# Mutating a minibinder against a Sel1 repeat-containing protein

The starting design was an 81-residue helical minibinder, modelled with its second and third helices lying against a Sel1 repeat-containing protein from Pseudomonadaceae.

Starting binder: SELERMFREFERELDEFRREVRRASPSDRERLRRISDRLFQRFDELYELSERHGGLYEGWFEEAFRKFQRAMQLFEAFLDN

Target, possibly one domain of the full protein: MKYRVPASSLVAQQTLPTRVAVWLLDSPRLGQAPSVKRFAGKLLKQPAREGVVVAQSRLGQMLCRDCGNQRDRRIGLDMLRQAARAGDRRAQLELGRLCSQPRINEMEQARHWLEQAAAQGSHEAKRLLARLPLQP

Predicted complex (target, then binder):
């Protein structure tokens, strides 16, 4: 697949900070530390607002998991939805997991997102799909 | 400028951290982790200042990110053994 991508779609402002943030969060040793998560989250805010999918996916996940206030959780959910619609497997898996929680119980949405993540190779999505209640 | 001076000081701290990691043993793990936490806090503050004062596009800003990433890569390798 060979094609030219417009420079604005390949290079977002501050692409190096975005790459550093993603690298930090993917580190098996560093990514679990609260100071690392806080710093990486700060770096991802502006790219997420600008529509950078990986930033929306990672910051959205952090806001849903690590934040204790409802406003930030709603912002995180919106970011995850944007990233999932853009095809991001991680966001699709996370939304599927959230929708399948007993308190939320949005099983049609959970199945929808988990099927998309599984189609992209997510083994966790496949396991979660197998555990969902059967539909009539 | 004052911001540039603060970044040069931070880079010296990063260089010292890299030297310490290179000669460290497993018994230094907790000590180096505390230093790395302080470095993350320092860079967080410097990033915020740069955002407010228009420093995000300067060469010294970009160089600091490169040095920071290399320092943390070295530290991760140390933690991984």
């Amino acid at each position: 697949m060979k094609y030219r991508v417009p420079a604005s779609s390949l290079v977002a402002q501050q692409t190096l900070p975005t790459r550093v943030a993603v690298w930090l969060l993917d580190s098996p040793r560093l990514g679990q530390a609260p100071s690392v998560k806080r710093f990486a989250g700060k770096l991802l805010k502006q790219p997420a607002r600008e529509g950078v999918v990986v930033a929306q996916s990672r910051l959205g996940q952090m806001l849903c998991r690590d934040c204790g206030n409802q406003r930030d959780r709603r912002i995180g959910l919106d970011m995850l939805r944007q990233a999932a619609r853009a095809g991001d497997r991680r966001a699709q898996l996370e939304l599927g997991r959230l929708c399948s929680q007993p308190r939320i119980n949005e099983m049609e949405q959970a199945r929808h997102w988990l099927e998309q993540a599984a189609a992209q190779g997510s083994h966790e999505a496949k396991r979660l799909l197998a555990r969902l209640p059967l539909q009539p | 400028s004052e911001l540039e001076r603060m970044f040069r000081e931070f880079e010296r701290e990063l260089d010292e951290f890299r030297r310490e990691v290179r000669r460290a043993s497993p018994s230094d793990r907790e000590r180096l982790r505390r230093i790395s936490d302080r470095l993350f806090q320092r860079f967080d503050e410097l990033y915020e200042l740069s955002e407010r004062h228009g420093g995000l596009y300067e060469g010294w800003f970009e160089e600091a990110f490169r040095k920071f990433q290399r320092a943390m890569q070295l530290f991760e390798a140390f933690l991984d053994n």

On binder helix 2, Phe40, Phe43 and Tyr47 covered a hydrophobic patch around the target's Phe39, while Asp44 and Glu48 paired with the target's Lys42. Helix 3 ran from the target's Leu16 past Trp23 to Arg29. Every structure and effect on binding described here was computed, not measured.

## Phe40→Gln and Phe43→Met

Both binder phenylalanines touched the target's Phe39, and Phe40 also reached its Leu24 and Val36. The prediction classed this double mutant as affinity-reducing.

The variant could not be placed reliably on the target. Losing aromatic cover over the patch was a likely cause, though neither mutation could be blamed alone.

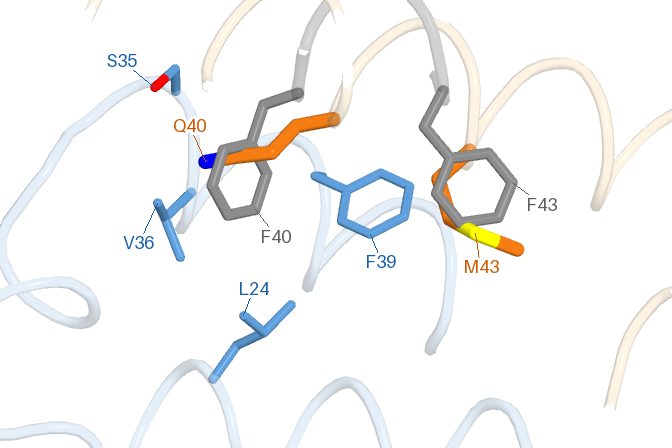
Phe40→Gln and Phe43→Met, with old side chains gray, new ones orange, and target Leu24, Ser35, Val36 and Phe39 blue. Throughout, dashed lines are the polar contacts of just the one model drawn; only those that persist from model to model count as bonds in the text.

## Phe65→Trp

On binder helix 3, Phe65 lay against the target's Leu16, Pro17, Val20 and Leu43. Tryptophan here seemed inconsequential for predicted binding and was not kept.

The binder shifted, and the larger ring met the target's Leu16, Val20 and Trp23. One set of hydrophobic contacts had apparently been traded for a comparable one.

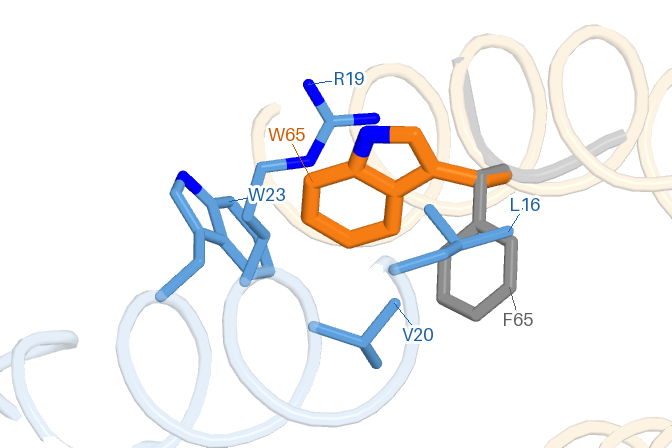
Phe65→Trp near target Leu16, Arg19, Val20 and Trp23, with the old binder laid onto the new pose.

## Phe65→Arg

The same binder ring, beside the target's Leu16 and Val20, was next replaced by a long, positive side chain. With arginine installed, the design was predicted to be an inferior binder.

No dependable pose emerged, plausibly because a charge is costly to bury among nonpolar residues.

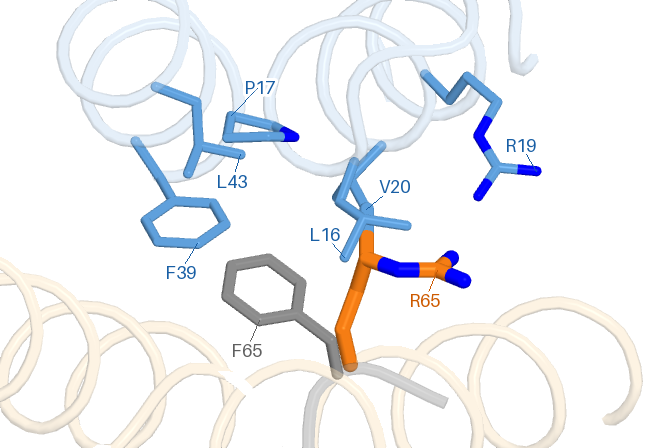
Phe65→Arg with target Leu16, Pro17, Arg19, Val20, Phe39 and Leu43.

## Glu11→Phe and Asp80→Asn

Binder Glu11, on helix 1, had no steady contact with the target, while Asp80 formed a salt bridge with the target's Arg29. The pair was computed to be strongly affinity-enhancing, and this variant became the best design so far.

Neither new residue touched the target consistently, but the pose moved. Binder Phe40, Phe43 and Tyr47 gained contacts with target Ser35, Val20 and Phe39, respectively, while binder Asp37 lost its hydrogen bond to Ser35. The benefit may have come indirectly from reseating helix 2, and could not be assigned to either mutation.

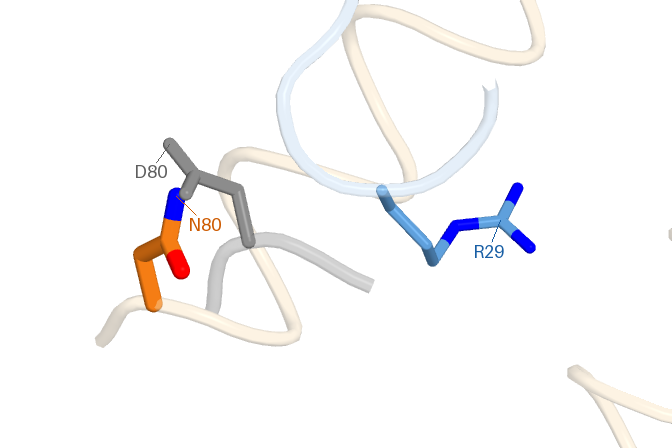
Asp80→Asn beside target Arg29.

## Phe43→Val and Glu76→Asp

Binder Phe43 now rested on the target's Val20 and Phe39, and Glu76 grazed its Ser27, Pro28 and Arg29. In the best design so far, these shorter side chains seemed highly unfavorable to predicted binding.

In a shifted pose, Val43 retained only target Phe39, while Asp76 hydrogen-bonded to target Ser27 and touched Leu30. Binder Glu62 lost a salt bridge to target Arg19. Reduced packing and the altered seating may have outweighed the new hydrogen bond, with either mutation potentially responsible.

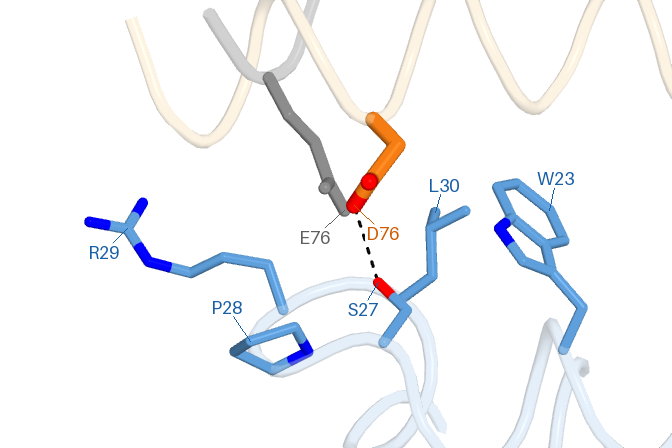
Glu76→Asp with target Trp23, Ser27, Pro28, Arg29 and Leu30.

## Phe68→Met

Binder Phe68 only brushed the target's Leu24. With methionine in its place, the design was expected to bind less well.

Met68 reached the target's Trp23, but binder Gln73 lost its contact with that ring. The rigid phenylalanine may have supported neighboring side chains better than flexible methionine did.

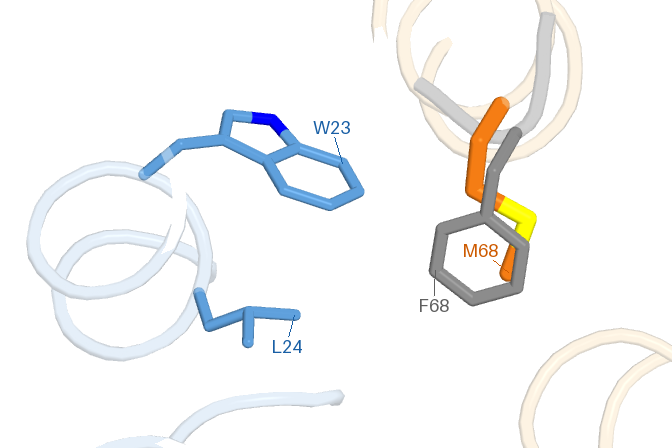
Phe68→Met beside target Trp23 and Leu24.

## Glu58→Ala

Binder Glu58, on helix 3, made glancing contact with the target's Leu16. The alanine mutant was classed as sharply reducing predicted affinity.

It had no well-defined position on the target. The faint original contact did not explain so large an effect.

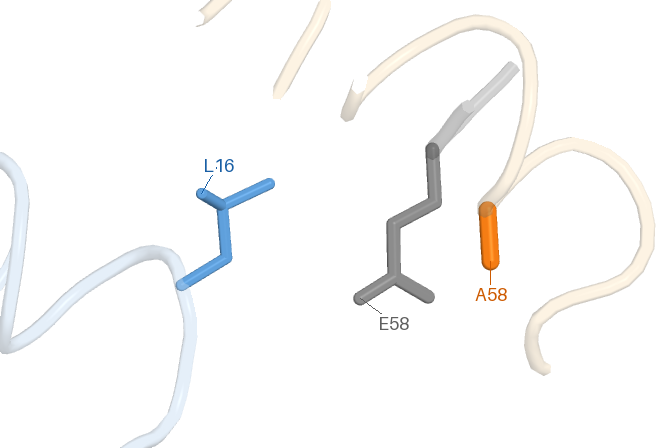
Glu58→Ala beside target Leu16.

## Glu62→Leu

Binder Glu62 leaned on the target's Leu16 and formed a salt bridge with its Arg19. Leucine here appeared very unfavorable to modelled binding.

Leu62 still touched Leu16 but could not pair with the arginine. Because the other contacts held, the missing charge pair was the likeliest cause.

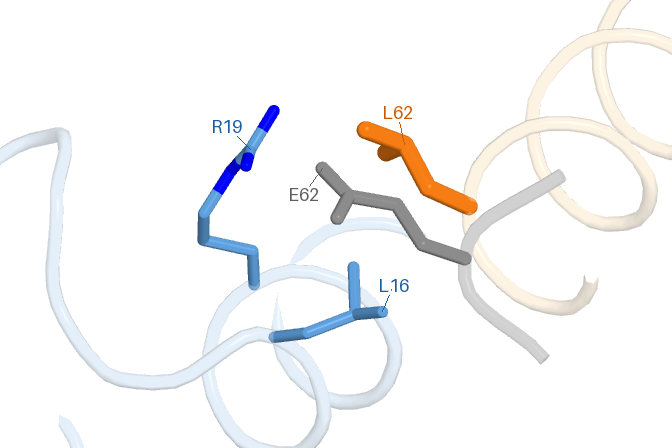
Glu62→Leu with target Leu16 and Arg19.

## Tyr47→Arg

Binder Tyr47 covered the target's Phe39 and Leu43. Carrying arginine instead, the design was predicted to be a far poorer binder.

Arg47 touched target Pro17 and Leu43 in a shifted pose, and binder Glu48 lost its salt bridge to target Lys42. Arginine probably made a poor substitute for a ring against Phe39, and its charge may have been unwelcome near the lysine.

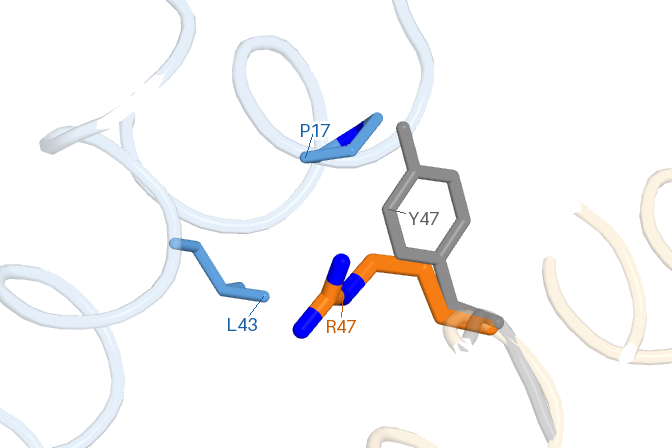
Tyr47→Arg near target Pro17 and Leu43, with the old binder laid onto the new pose.

## Gln73→Ala

Binder Gln73 lay against the target's Trp23. Trimming it to alanine was computed to be strongly affinity-reducing.

No trustworthy arrangement of the complex was found. Glutamine can lay its methylenes and flat amide along an aromatic ring, and alanine was probably too short to supply that cover.

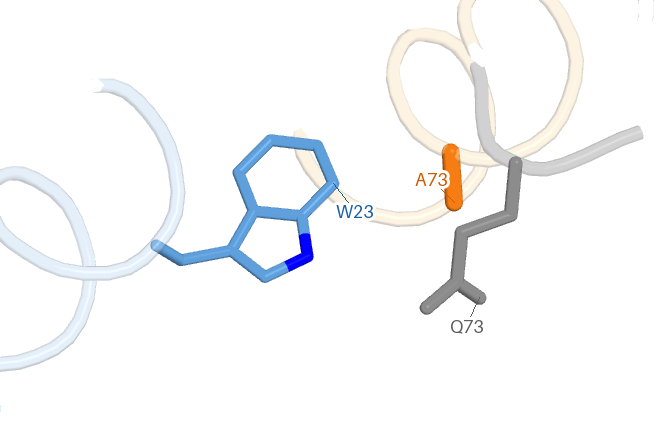
Gln73→Ala beside target Trp23.

## Glu58→Gln

Binder Glu58, at the edge of the target's Leu16, was exchanged for its neutral amide counterpart. This seemed highly unfavorable to predicted binding.

Gln58 made no lasting target contact. The pose shifted, helix 2 lost packing against target Ser35, Val20 and Phe39, and the binder's own Arg29 approached the target's Arg29. That repulsion and lost packing may have hurt, but why the mutation moved the binder was unclear.

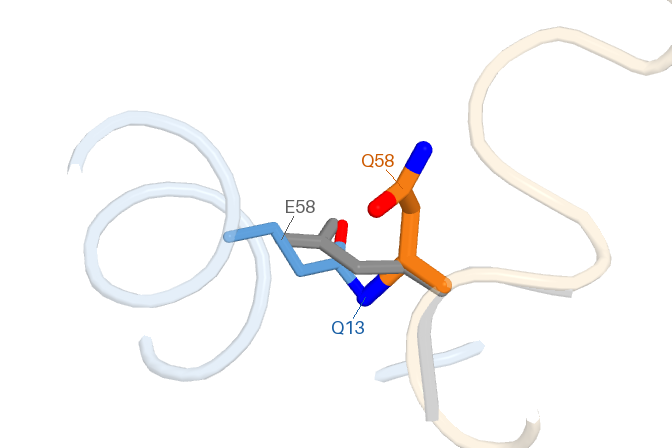
Glu58→Gln near target Gln13, with the old binder laid onto the new pose.

## Phe10→Tyr

This mutation added a hydroxyl to binder Phe10, a helix 1 residue without steady target contact. With tyrosine installed, the design was predicted to be a superior binder, and it became the best design so far.

Tyr10 also stayed off the interface, but binder Phe68 gained contact with the target's Trp23. A small adjustment within the helical bundle may have presented helix 3 better.

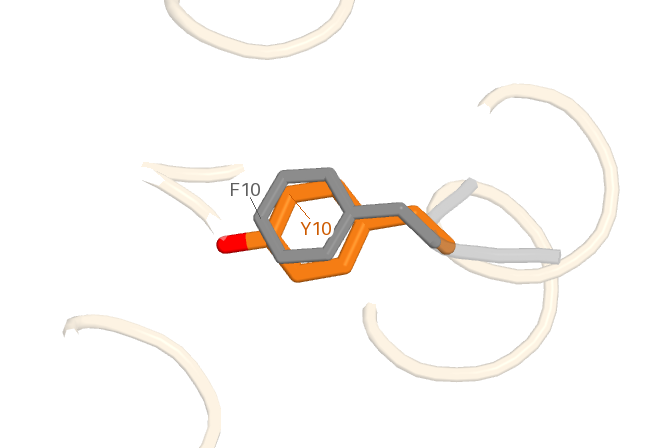
Phe10→Tyr, with no target residue close enough to be drawn.

## Glu48→Gln and Phe65→Ile

Binder Glu48 paired with the target's Lys42, and Phe65 now sat against its Val20 and Trp23. The prediction classed the double mutant as strongly affinity-reducing.

Its placement on the target was uncertain. A salt bridge and an aromatic ring had been removed together, so either loss, or both, could have been responsible.

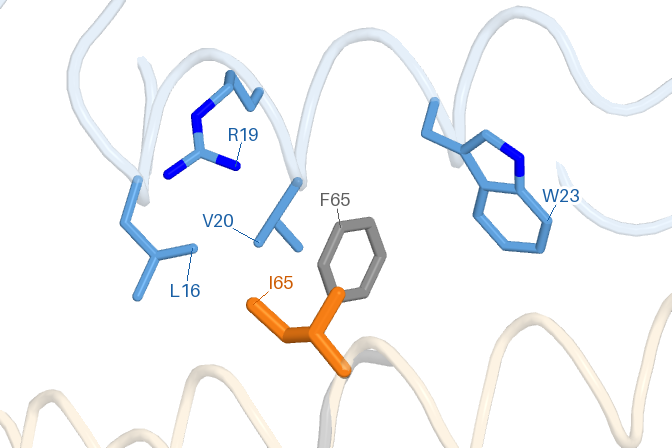
Phe65→Ile near target Leu16, Arg19, Val20 and Trp23, with the variant laid onto the earlier design's pose.

## Gln69→Lys and Phe75→Ala

Binder Gln69 touched the target's Trp23, and Phe75 its Arg29. Together, the mutations seemed to matter little for predicted binding, and they were not carried forward.

Lys69 still lay on Trp23, probably through its hydrocarbon stem. Ala75 lost touch with the target, and binder Glu76 gave up a salt bridge to target Arg29. New contacts may have compensated, including a hydrogen bond from binder Ser36 to that arginine.

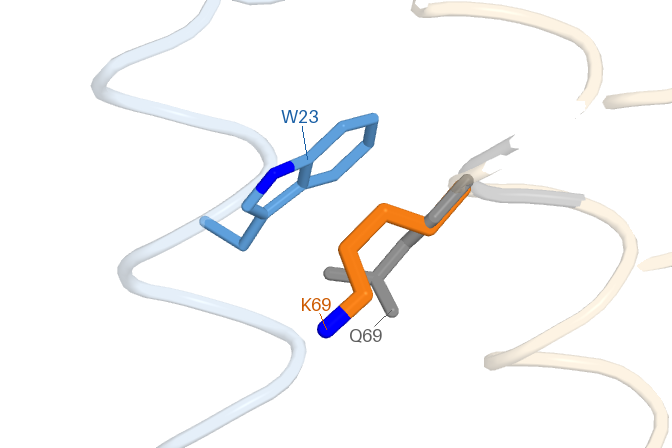
Gln69→Lys beside target Trp23.

## Phe40→Trp and Asp44→Arg

Binder Phe40 nestled among the target's Leu24, Ser35, Val36 and Phe39, while Asp44 touched Phe39 and paired with target Lys42. With both mutations installed, the design was predicted to be an equivalent binder and was not adopted.

Trp40 preserved the hydrophobic contacts and hydrogen-bonded to Ser35. Arg44 stayed against Phe39 without the salt bridge. Either that bridge was dispensable or gains elsewhere offset its loss.

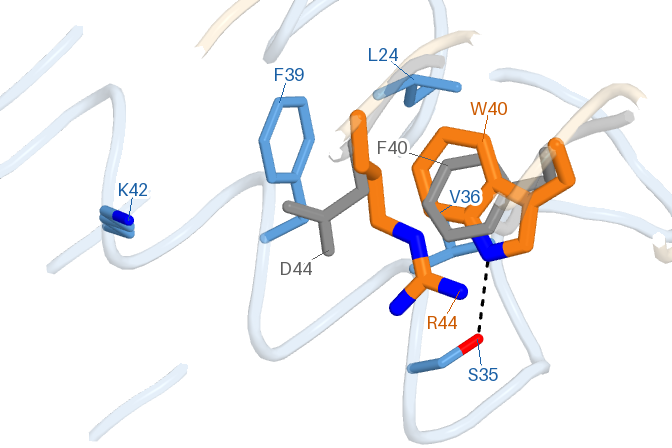
Phe40→Trp and Asp44→Arg with target Leu24, Ser35, Val36, Phe39 and Lys42.

## Glu58→Val

Binder Glu58, still skimming the target's Leu16, was changed to a branched, nonpolar residue. The mutant was computed to be affinity-neutral, and glutamate stayed.

Val58 touched Leu16 just as lightly. A simple need for negative charge therefore could not account for the alanine and glutamine results, although those variants lacked binder Tyr10. The contacts left the pattern unexplained.

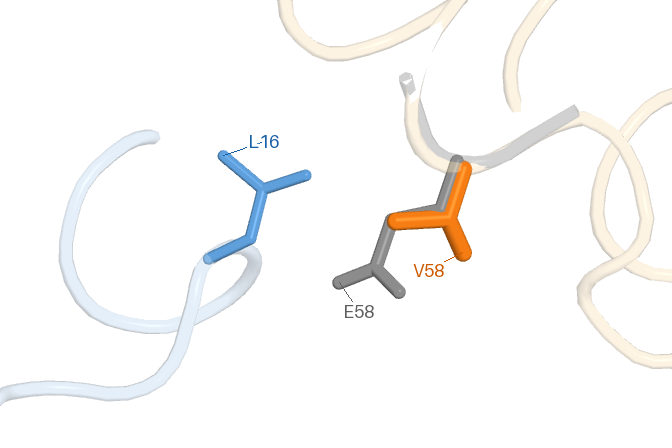
Glu58→Val beside target Leu16.

## Phe65→Leu

Binder Phe65, against the target's Val20 and Trp23, was replaced by an aliphatic side chain. In the best design so far, leucine appeared very unfavorable to modelled binding.

Leu65 settled among target Leu16, Pro17, Val20 and Leu43, leaving Trp23, and the shift drew binder Asp44 and Tyr47 off target Phe39. Since only tryptophan had been tolerated as a replacement, this site probably needed a broad aromatic face beyond hydrophobicity alone.

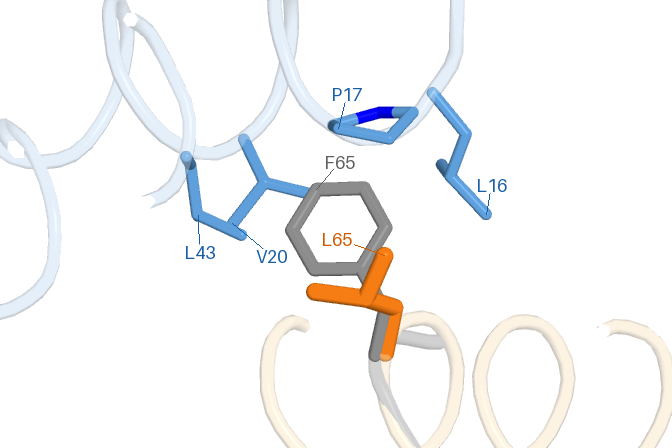
Phe65→Leu near target Leu16, Pro17, Val20 and Leu43, with the old binder laid onto the new pose.

## Phe40→Asp

Binder Phe40 occupied the patch formed by the target's Leu24, Ser35, Val36 and Phe39. With aspartate there, the design was expected to be a far weaker binder.

No convincing pose was obtained. A short, charged side chain probably left the patch unfilled and was costly to strip of water, consistent with the earlier pairs containing glutamine and tryptophan here.

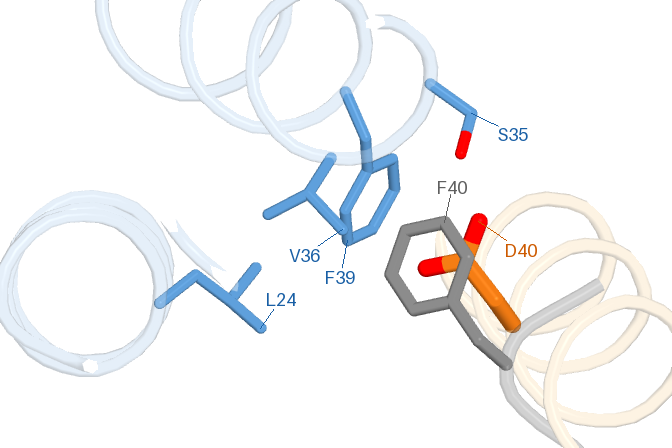
Phe40→Asp with target Leu24, Ser35, Val36 and Phe39.

## The resulting design and what the target favors

The best design overall carried Phe10→Tyr, Glu11→Phe and Asp80→Asn. It had a confidently modelled interface and was predicted to bind far better than the start.

Final sequence: SELERMFREYFRELDEFRREVRRASPSDRERLRRISDRLFQRFDELYELSERHGGLYEGWFEEAFRKFQRAMQLFEAFLNN

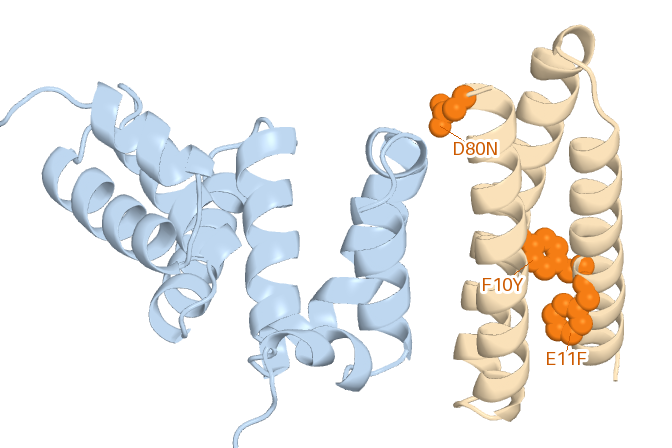
The whole final complex, with the target pale blue, the binder pale orange and side chains that differ from the start as orange spheres.

The predictions favored aromatic side chains over the target's hydrophobic helical surface. On binder helix 2, Phe40, Phe43 and Tyr47 surrounded target Phe39, although Phe43 was never changed alone. On helix 3, Phe65, Phe68 and the long polar Gln73 gathered around target Trp23. Tryptophan was tolerated at binder position 65, and at 40 alongside Arg44.

Among the charge pairs, binder Glu62 with target Arg19 had the clearest support. Binder Glu48 was changed only in combination, and the bridges from Asp44 and Glu76 were lost in variants that fared about the same. Away from direct contact, the predictions favored binder Tyr10 and the combination of Phe11 with Asn80.

The binder changes they disfavored were aspartate at 40, arginine at 47 or 65, nonaromatic replacements at 65 or 68, removal of the acid at 62, and truncation at 73. Alanine and glutamine at 58 were also predicted to be costly, so a light contact was no guarantee that a position could be changed freely.